Biochemist: The target is a DUF4219 domain-containing protein from Agaricales, possibly just one domain of it: MSDTTSTNVYRIDPLLGAENYAVWKIKMTDILTDQSLLEYADGSSKPPEKDDAALAAWKTKDRKALSTIRLRVGDGPLVYIAGATTSKQAWDALSVDVRSA

The starting design is an 81-residue minibinder: VMALFRAMINDFRDAKADLREAEGSPDAGSKKGKKRIKSYRSDVEYRESNVVKKLEEVKENGLASEEELAEMEAMLKEAAA

Where do they meet?

Structural biologist: Mainly along a helical stretch of the target, from D52 to L71. The binder's first helix faces the target's K59, R63, R70 and L71, and its second runs from D52 to S67. All structures and binding outcomes here are predictions, with no measurements behind them.

Biochemist: The first trial mutates the binder's V1 to proline. Does the V1P variant hold the target more tightly?

Structural biologist: Seemingly yes; predicted binding improves. V1, in the loop at the binder's tip, makes a backbone hydrogen bond to the target's D75, which proline only grazes. The contacts don't explain the gain, though proline may help start the first helix. V1P is kept.

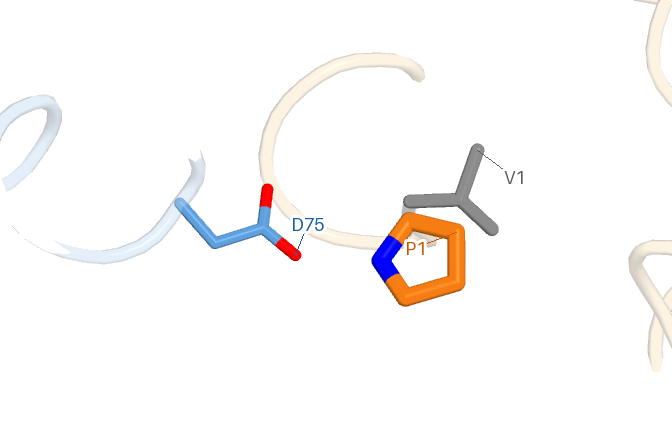
V1P near the target's D75, with the old side chain gray, the new one orange and target residues blue. In every panel, a dashed line is a polar contact in that particular model; a bond that most other predictions lack is treated as absent in the text.

Biochemist: Does R36H, in the second helix, leave binding intact?

Structural biologist: No, it badly impairs predicted binding. R36 lies against the target's D52, A53 and A56, whereas the histidine variant has no reliable placement. Arginine's reach and positive charge probably suit this acidic end of the site better than a short, mostly neutral ring. R36 stays.

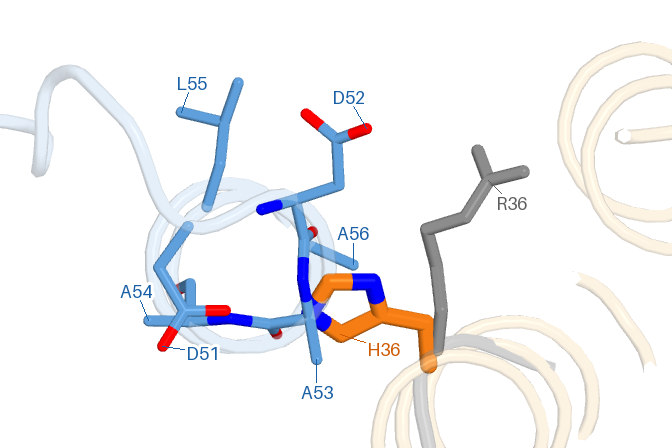
R36H laid onto the earlier pose, with target residues D51 to A56.

Biochemist: What's the likely effect of D27N with R47Q?

Structural biologist: Likely a large gain in binding. Loop position 27 makes no lasting target contact either way. On the second helix, R47 touches the target's R63 and hydrogen-bonds to its backbone and to S67; glutamine keeps only the S67 bond. The binder's D43 now rests against R63, and its S39 has a backbone hydrogen bond to T60. Removing a positive charge beside R63 may help, but neither mutation can be credited separately. Both carry forward.

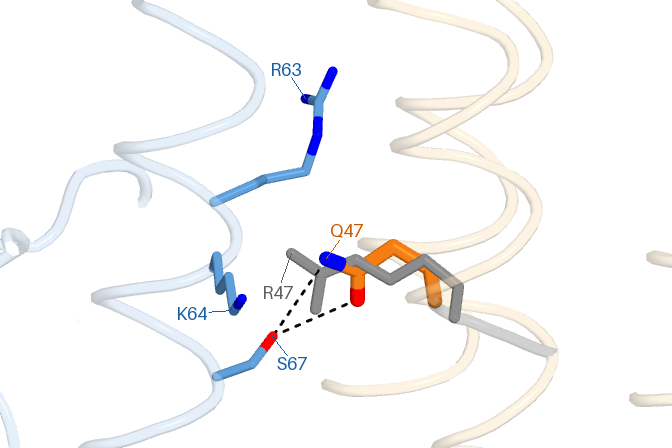
R47Q with the target's R63, K64 and S67.

Biochemist: Does M8Y tighten the grip?

Structural biologist: Seemingly not; the predicted grip loosens greatly. Methionine and tyrosine both reach from the first helix to the target's L71, and the binder's Y46 even adds contact with S67. That doesn't account for the loss, although a rigid ring may fit less well than a flexible chain. M8 stays.

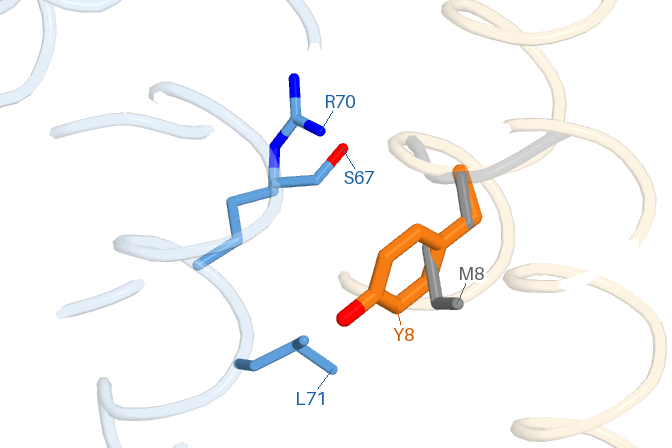
M8Y with the target's S67, R70 and L71.

Biochemist: Does binding stay intact with L4I and Q47M?

Structural biologist: No, it is predicted to weaken. Isoleucine meets the target's R70 and L78 just as leucine does. Methionine trades Q47's hydrogen bond to S67 for contact with R63, while the binder's N50 picks up S67. Losing the glutamine's bond could be the cost, but so could isoleucine's different branching. Neither is kept.

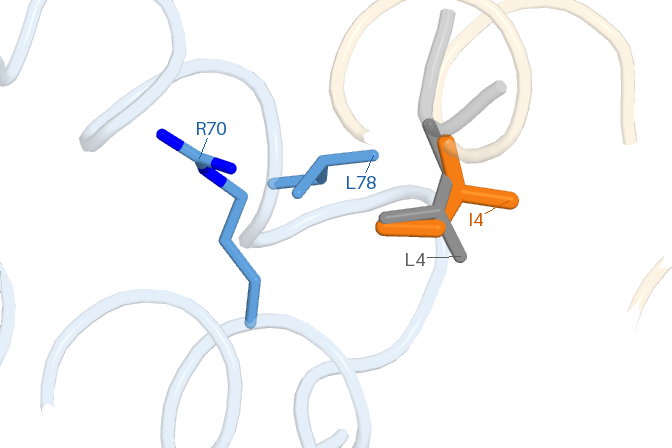
L4I with the target's R70 and L78.

Biochemist: What should we expect from D43K with K54E?

Structural biologist: Likely a large loss in binding, with no dependable model of the complex. Both reverse charges on the second helix. D43 touches the target's T60 and forms a salt bridge with R63, whereas K54 only brushes L71. I suspect the lysine facing R63, though this pair can't establish that. Both are dropped.

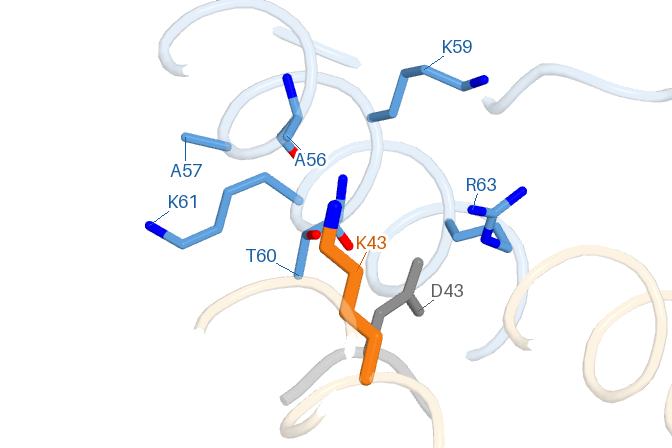
D43K laid onto the earlier pose, with target residues including K59, T60 and R63.

Biochemist: Does the S42N variant hold on more firmly?

Structural biologist: Seemingly not; its predicted grip stays similar. S42, on the second helix, just skims the target's T60, and asparagine finds no consistent partner. The position appears peripheral, and serine stays.

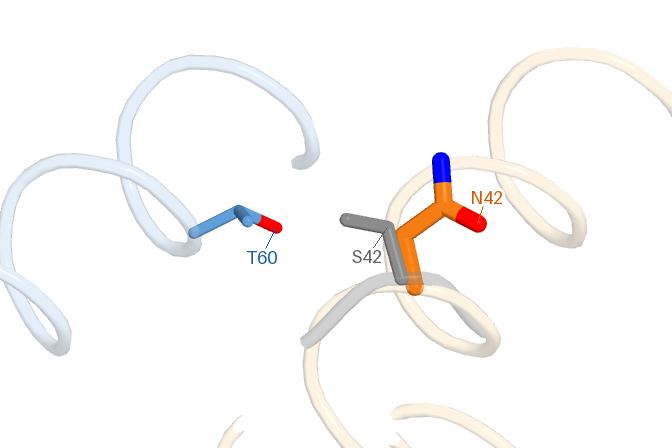
S42N with the target's T60.

Biochemist: Does D43E leave binding intact?

Structural biologist: No, predicted binding suffers severely. Aspartate fits against the target's T60 and R63, but with glutamate the binder can't be placed with confidence. The charge is unchanged, so the extra methylene presumably overshoots a tight space. D43 stays.

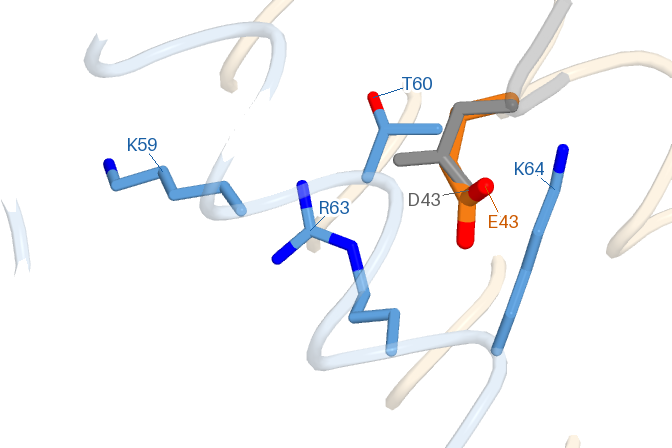
D43E with the target's K59, T60, R63 and K64.

Biochemist: What's the likely effect of L4M?

Structural biologist: Likely no real change in binding. Methionine keeps leucine's contacts with the target's R70 and L78 and also reaches L71. This end of the first helix seems to accept either nonpolar chain, and the added contact brings no clear benefit. L4 stays.

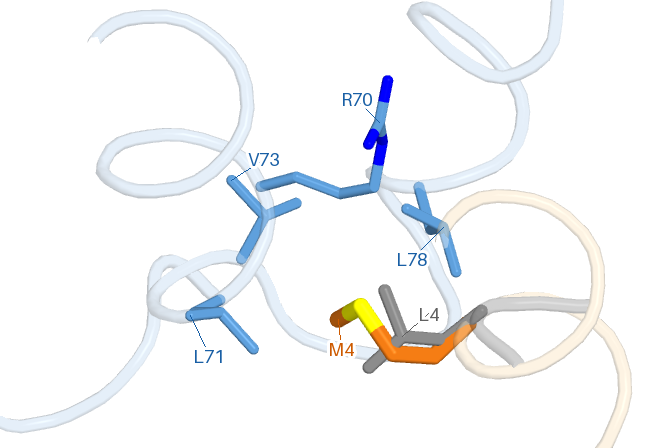
L4M with the target's R70, L71, V73 and L78.

Biochemist: Do A3L and D43N together give a tighter hold?

Structural biologist: Seemingly not; the modelled grip loosens. On the first helix, A3 scarcely reaches the target's L78, while leucine settles against L78 and V79. Asparagine at 43 still touches T60 but loses R63, salt bridge included. The missing charge is the more plausible cause, though leucine's share is unknown. Neither carries forward.

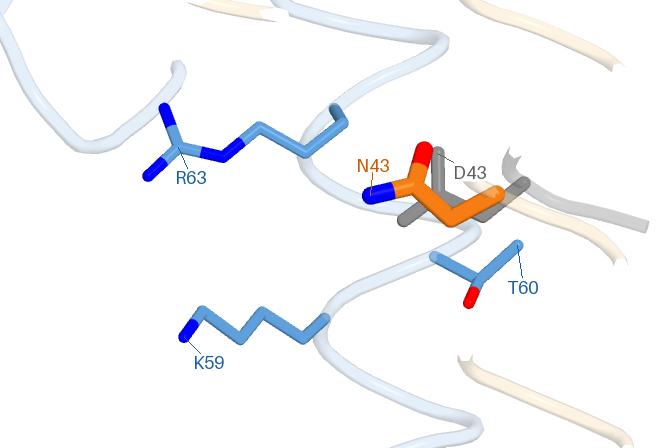
D43N with the target's K59, T60 and R63.

Biochemist: Does D43K on its own leave binding intact?

Structural biologist: No, it sharply impairs predicted binding and leaves no trustworthy pose. A long, positive side chain replaces the aspartate that pairs with the target's R63, probably causing repulsion and crowding. So D43K can produce a large loss without K54E. It is discarded.

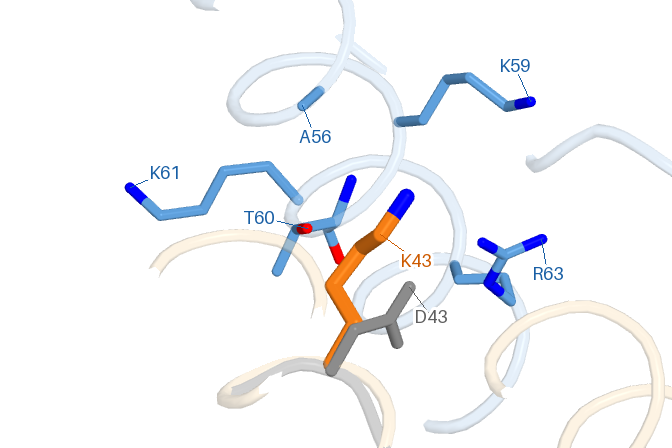
D43K laid onto the earlier pose, with the target's A56, K59, T60, K61 and R63.

Biochemist: What is D18E likely to do?

Structural biologist: Likely a loss in binding. From the first helix, D18 forms salt bridges with the target's K59 and R63; glutamate keeps only K59. The shorter side chain apparently holds its charge where both partners can share it. D18 stays.

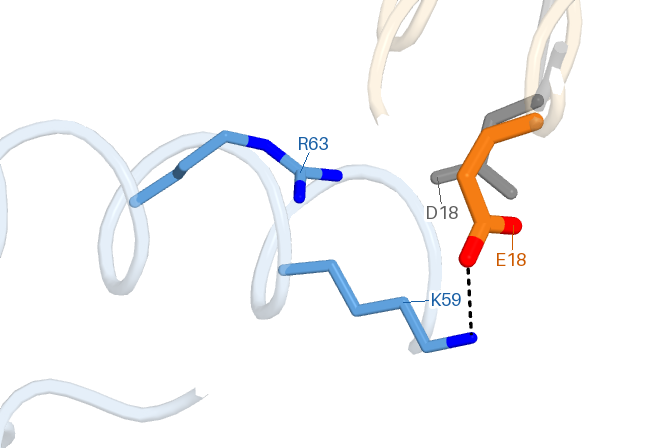
D18E with the target's K59 and R63.

Biochemist: Does M8N with D43E hold the target more tightly?

Structural biologist: Seemingly not; the predicted grip is far weaker, and the binder's placement is uncertain. A polar residue replaces the methionine against the target's L71, and a longer acid faces R63. D43E alone already does comparable damage, so this says little about M8N. Both are dropped.

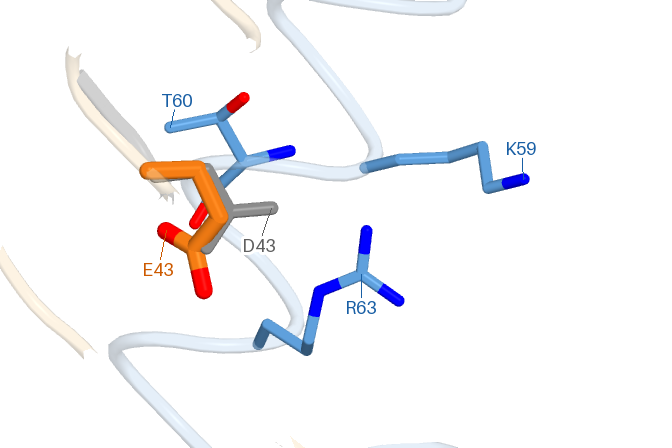
D43E laid onto the earlier pose, with the target's K59, T60 and R63.

Biochemist: Does Y46R leave binding intact?

Structural biologist: Yes, essentially untouched in the prediction. Like tyrosine, arginine extends from the second helix along the target's K64, and it adds a hydrogen bond to the backbone of T60. However, the binder's Q47 loses its bond to S67, and D43 loses its snug fit against R63. These changes may cancel out. Y46 stays.

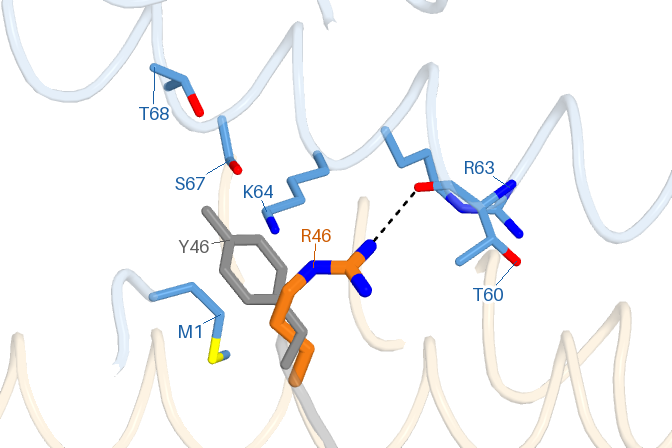
Y46R with target residues including T60, R63, K64 and S67.

Biochemist: What's the likely effect of D11T?

Structural biologist: Likely a gain in binding. D11, on the first helix, touches the target's R63 and forms a salt bridge with R70. Threonine keeps the R63 contact and hydrogen-bonds to R70 instead. The binder's A15 now meets R63, while D43 sits less closely against it but keeps its salt bridge. Perhaps a neutral residue is easier to bury here and lets the helix settle. D11T joins the best design so far.

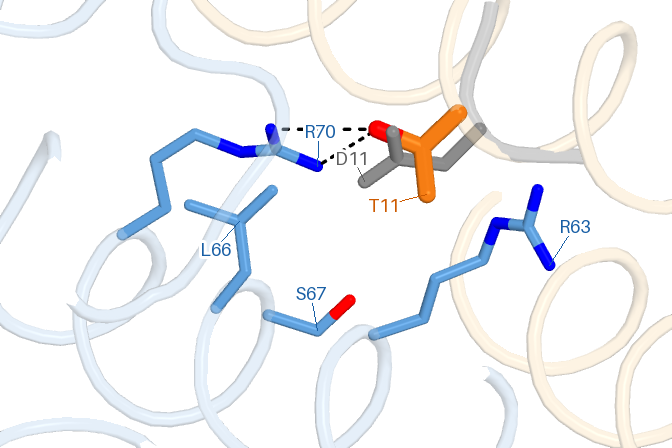
D11T with the target's R63, L66, S67 and R70.

Biochemist: Does the variant with S39I and D43T grip more tightly?

Structural biologist: Seemingly not; predicted binding falls steeply, and no convincing pose emerges. S39, on the second helix, sits against the target's A56 with a backbone hydrogen bond to T60. Isoleucine adds bulk there, and threonine at 43 removes the charge that pairs with R63. Either could be responsible, and neither is kept.

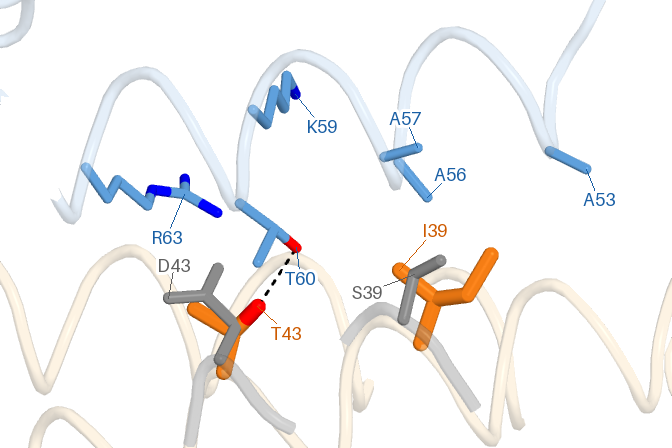
S39I and D43T with target residues including A56, T60 and R63.

Biochemist: Does S39V leave binding intact?

Structural biologist: No, it impairs predicted binding. Valine touches the target's A56 and T60, but the backbone hydrogen bond disappears, as does the contact between the binder's K35 and the target's A53. The branched side chain may nudge the helices apart. S39 stays.

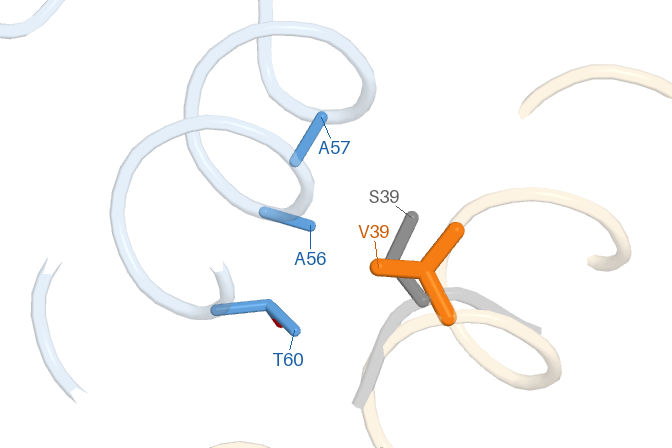
S39V with the target's A56, A57 and T60.

Biochemist: What's the likely effect of S39Y with D43Q?

Structural biologist: Likely a large loss in binding, with no credible placement on the target. A big ring replaces the serine beside the target's A56 and T60, and a longer, neutral chain replaces R63's salt-bridge partner. Crowding and lost charge would both fit, but they can't be separated here. Both mutations are dropped.

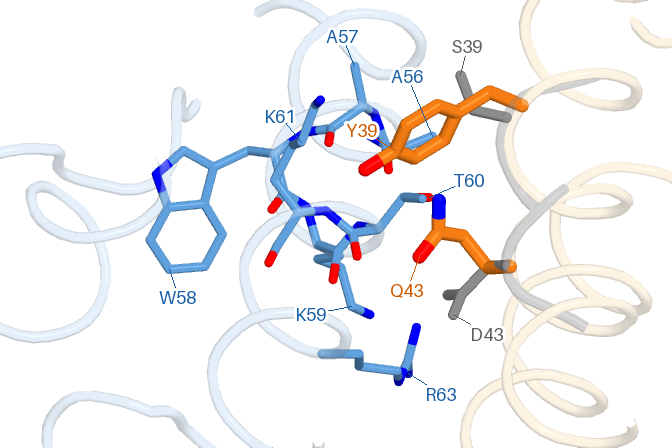
S39Y and D43Q laid onto the earlier pose, with target residues including A56, T60 and R63.

Biochemist: Does the K54N variant hold on more tightly?

Structural biologist: Seemingly not; its predicted grip stays similar. K54 has only glancing contact with the target's L71, and asparagine makes no stable contact, so little appears to depend on this side chain. K54 stays.

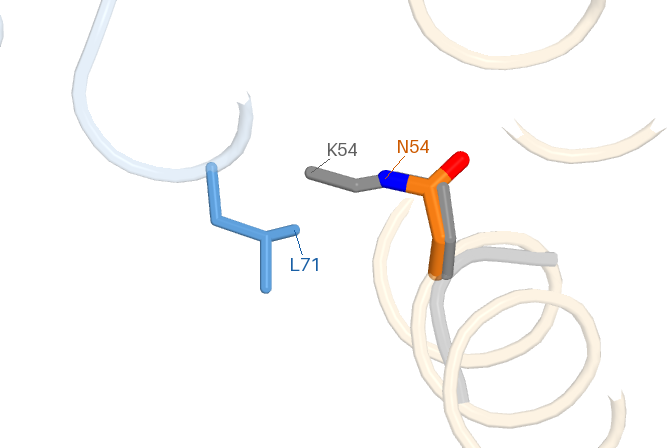
K54N with the target's L71.

Biochemist: Which design comes out best overall?

Structural biologist: The one carrying V1P, D11T, D27N and R47Q. It has a confidently modelled interface and is predicted to bind far better than the starting design: PMALFRAMINTFRDAKADLREAEGSPNAGSKKGKKRIKSYRSDVEYQESNVVKKLEEVKENGLASEEELAEMEAMLKEAAA

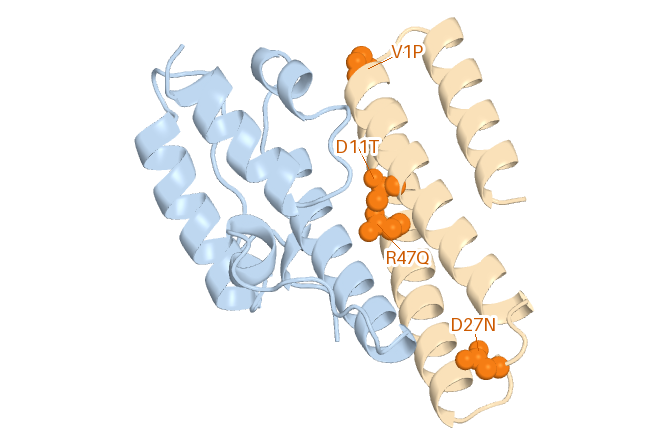
The final complex, with the target pale blue, the binder pale orange and the side chains that differ from the start as orange spheres.

Biochemist: So what does this target want from a binder?

Structural biologist: At the basic center of the site, the predictions favor short acids: the binder's D18 between the target's K59 and R63, and its D43 against T60 and R63. Glutamate does worse at both positions, and every variant that replaces D43 loses ground. Yet a positive partner doesn't always call for an acid, since threonine beats aspartate at binder position 11, facing R70.

Toward the target's D51 to A56, they favor the long, positive R36 and a small serine at 39, with the binder's K32, K35 and Y40 adding contacts. At the other end, they favor leucine or methionine at 4, against the target's R70 and L78, and methionine at 8, against L71. Glutamine suits 47, facing S67, although its gain comes paired with D27N. Proline is preferred to valine at 1, and 42, 46 and 54 tolerate the substitutions tried alone.

The predictions argue against tyrosine at 8, histidine at 36, added bulk at 39, a longer acid at 18, and any change of length or charge at 43.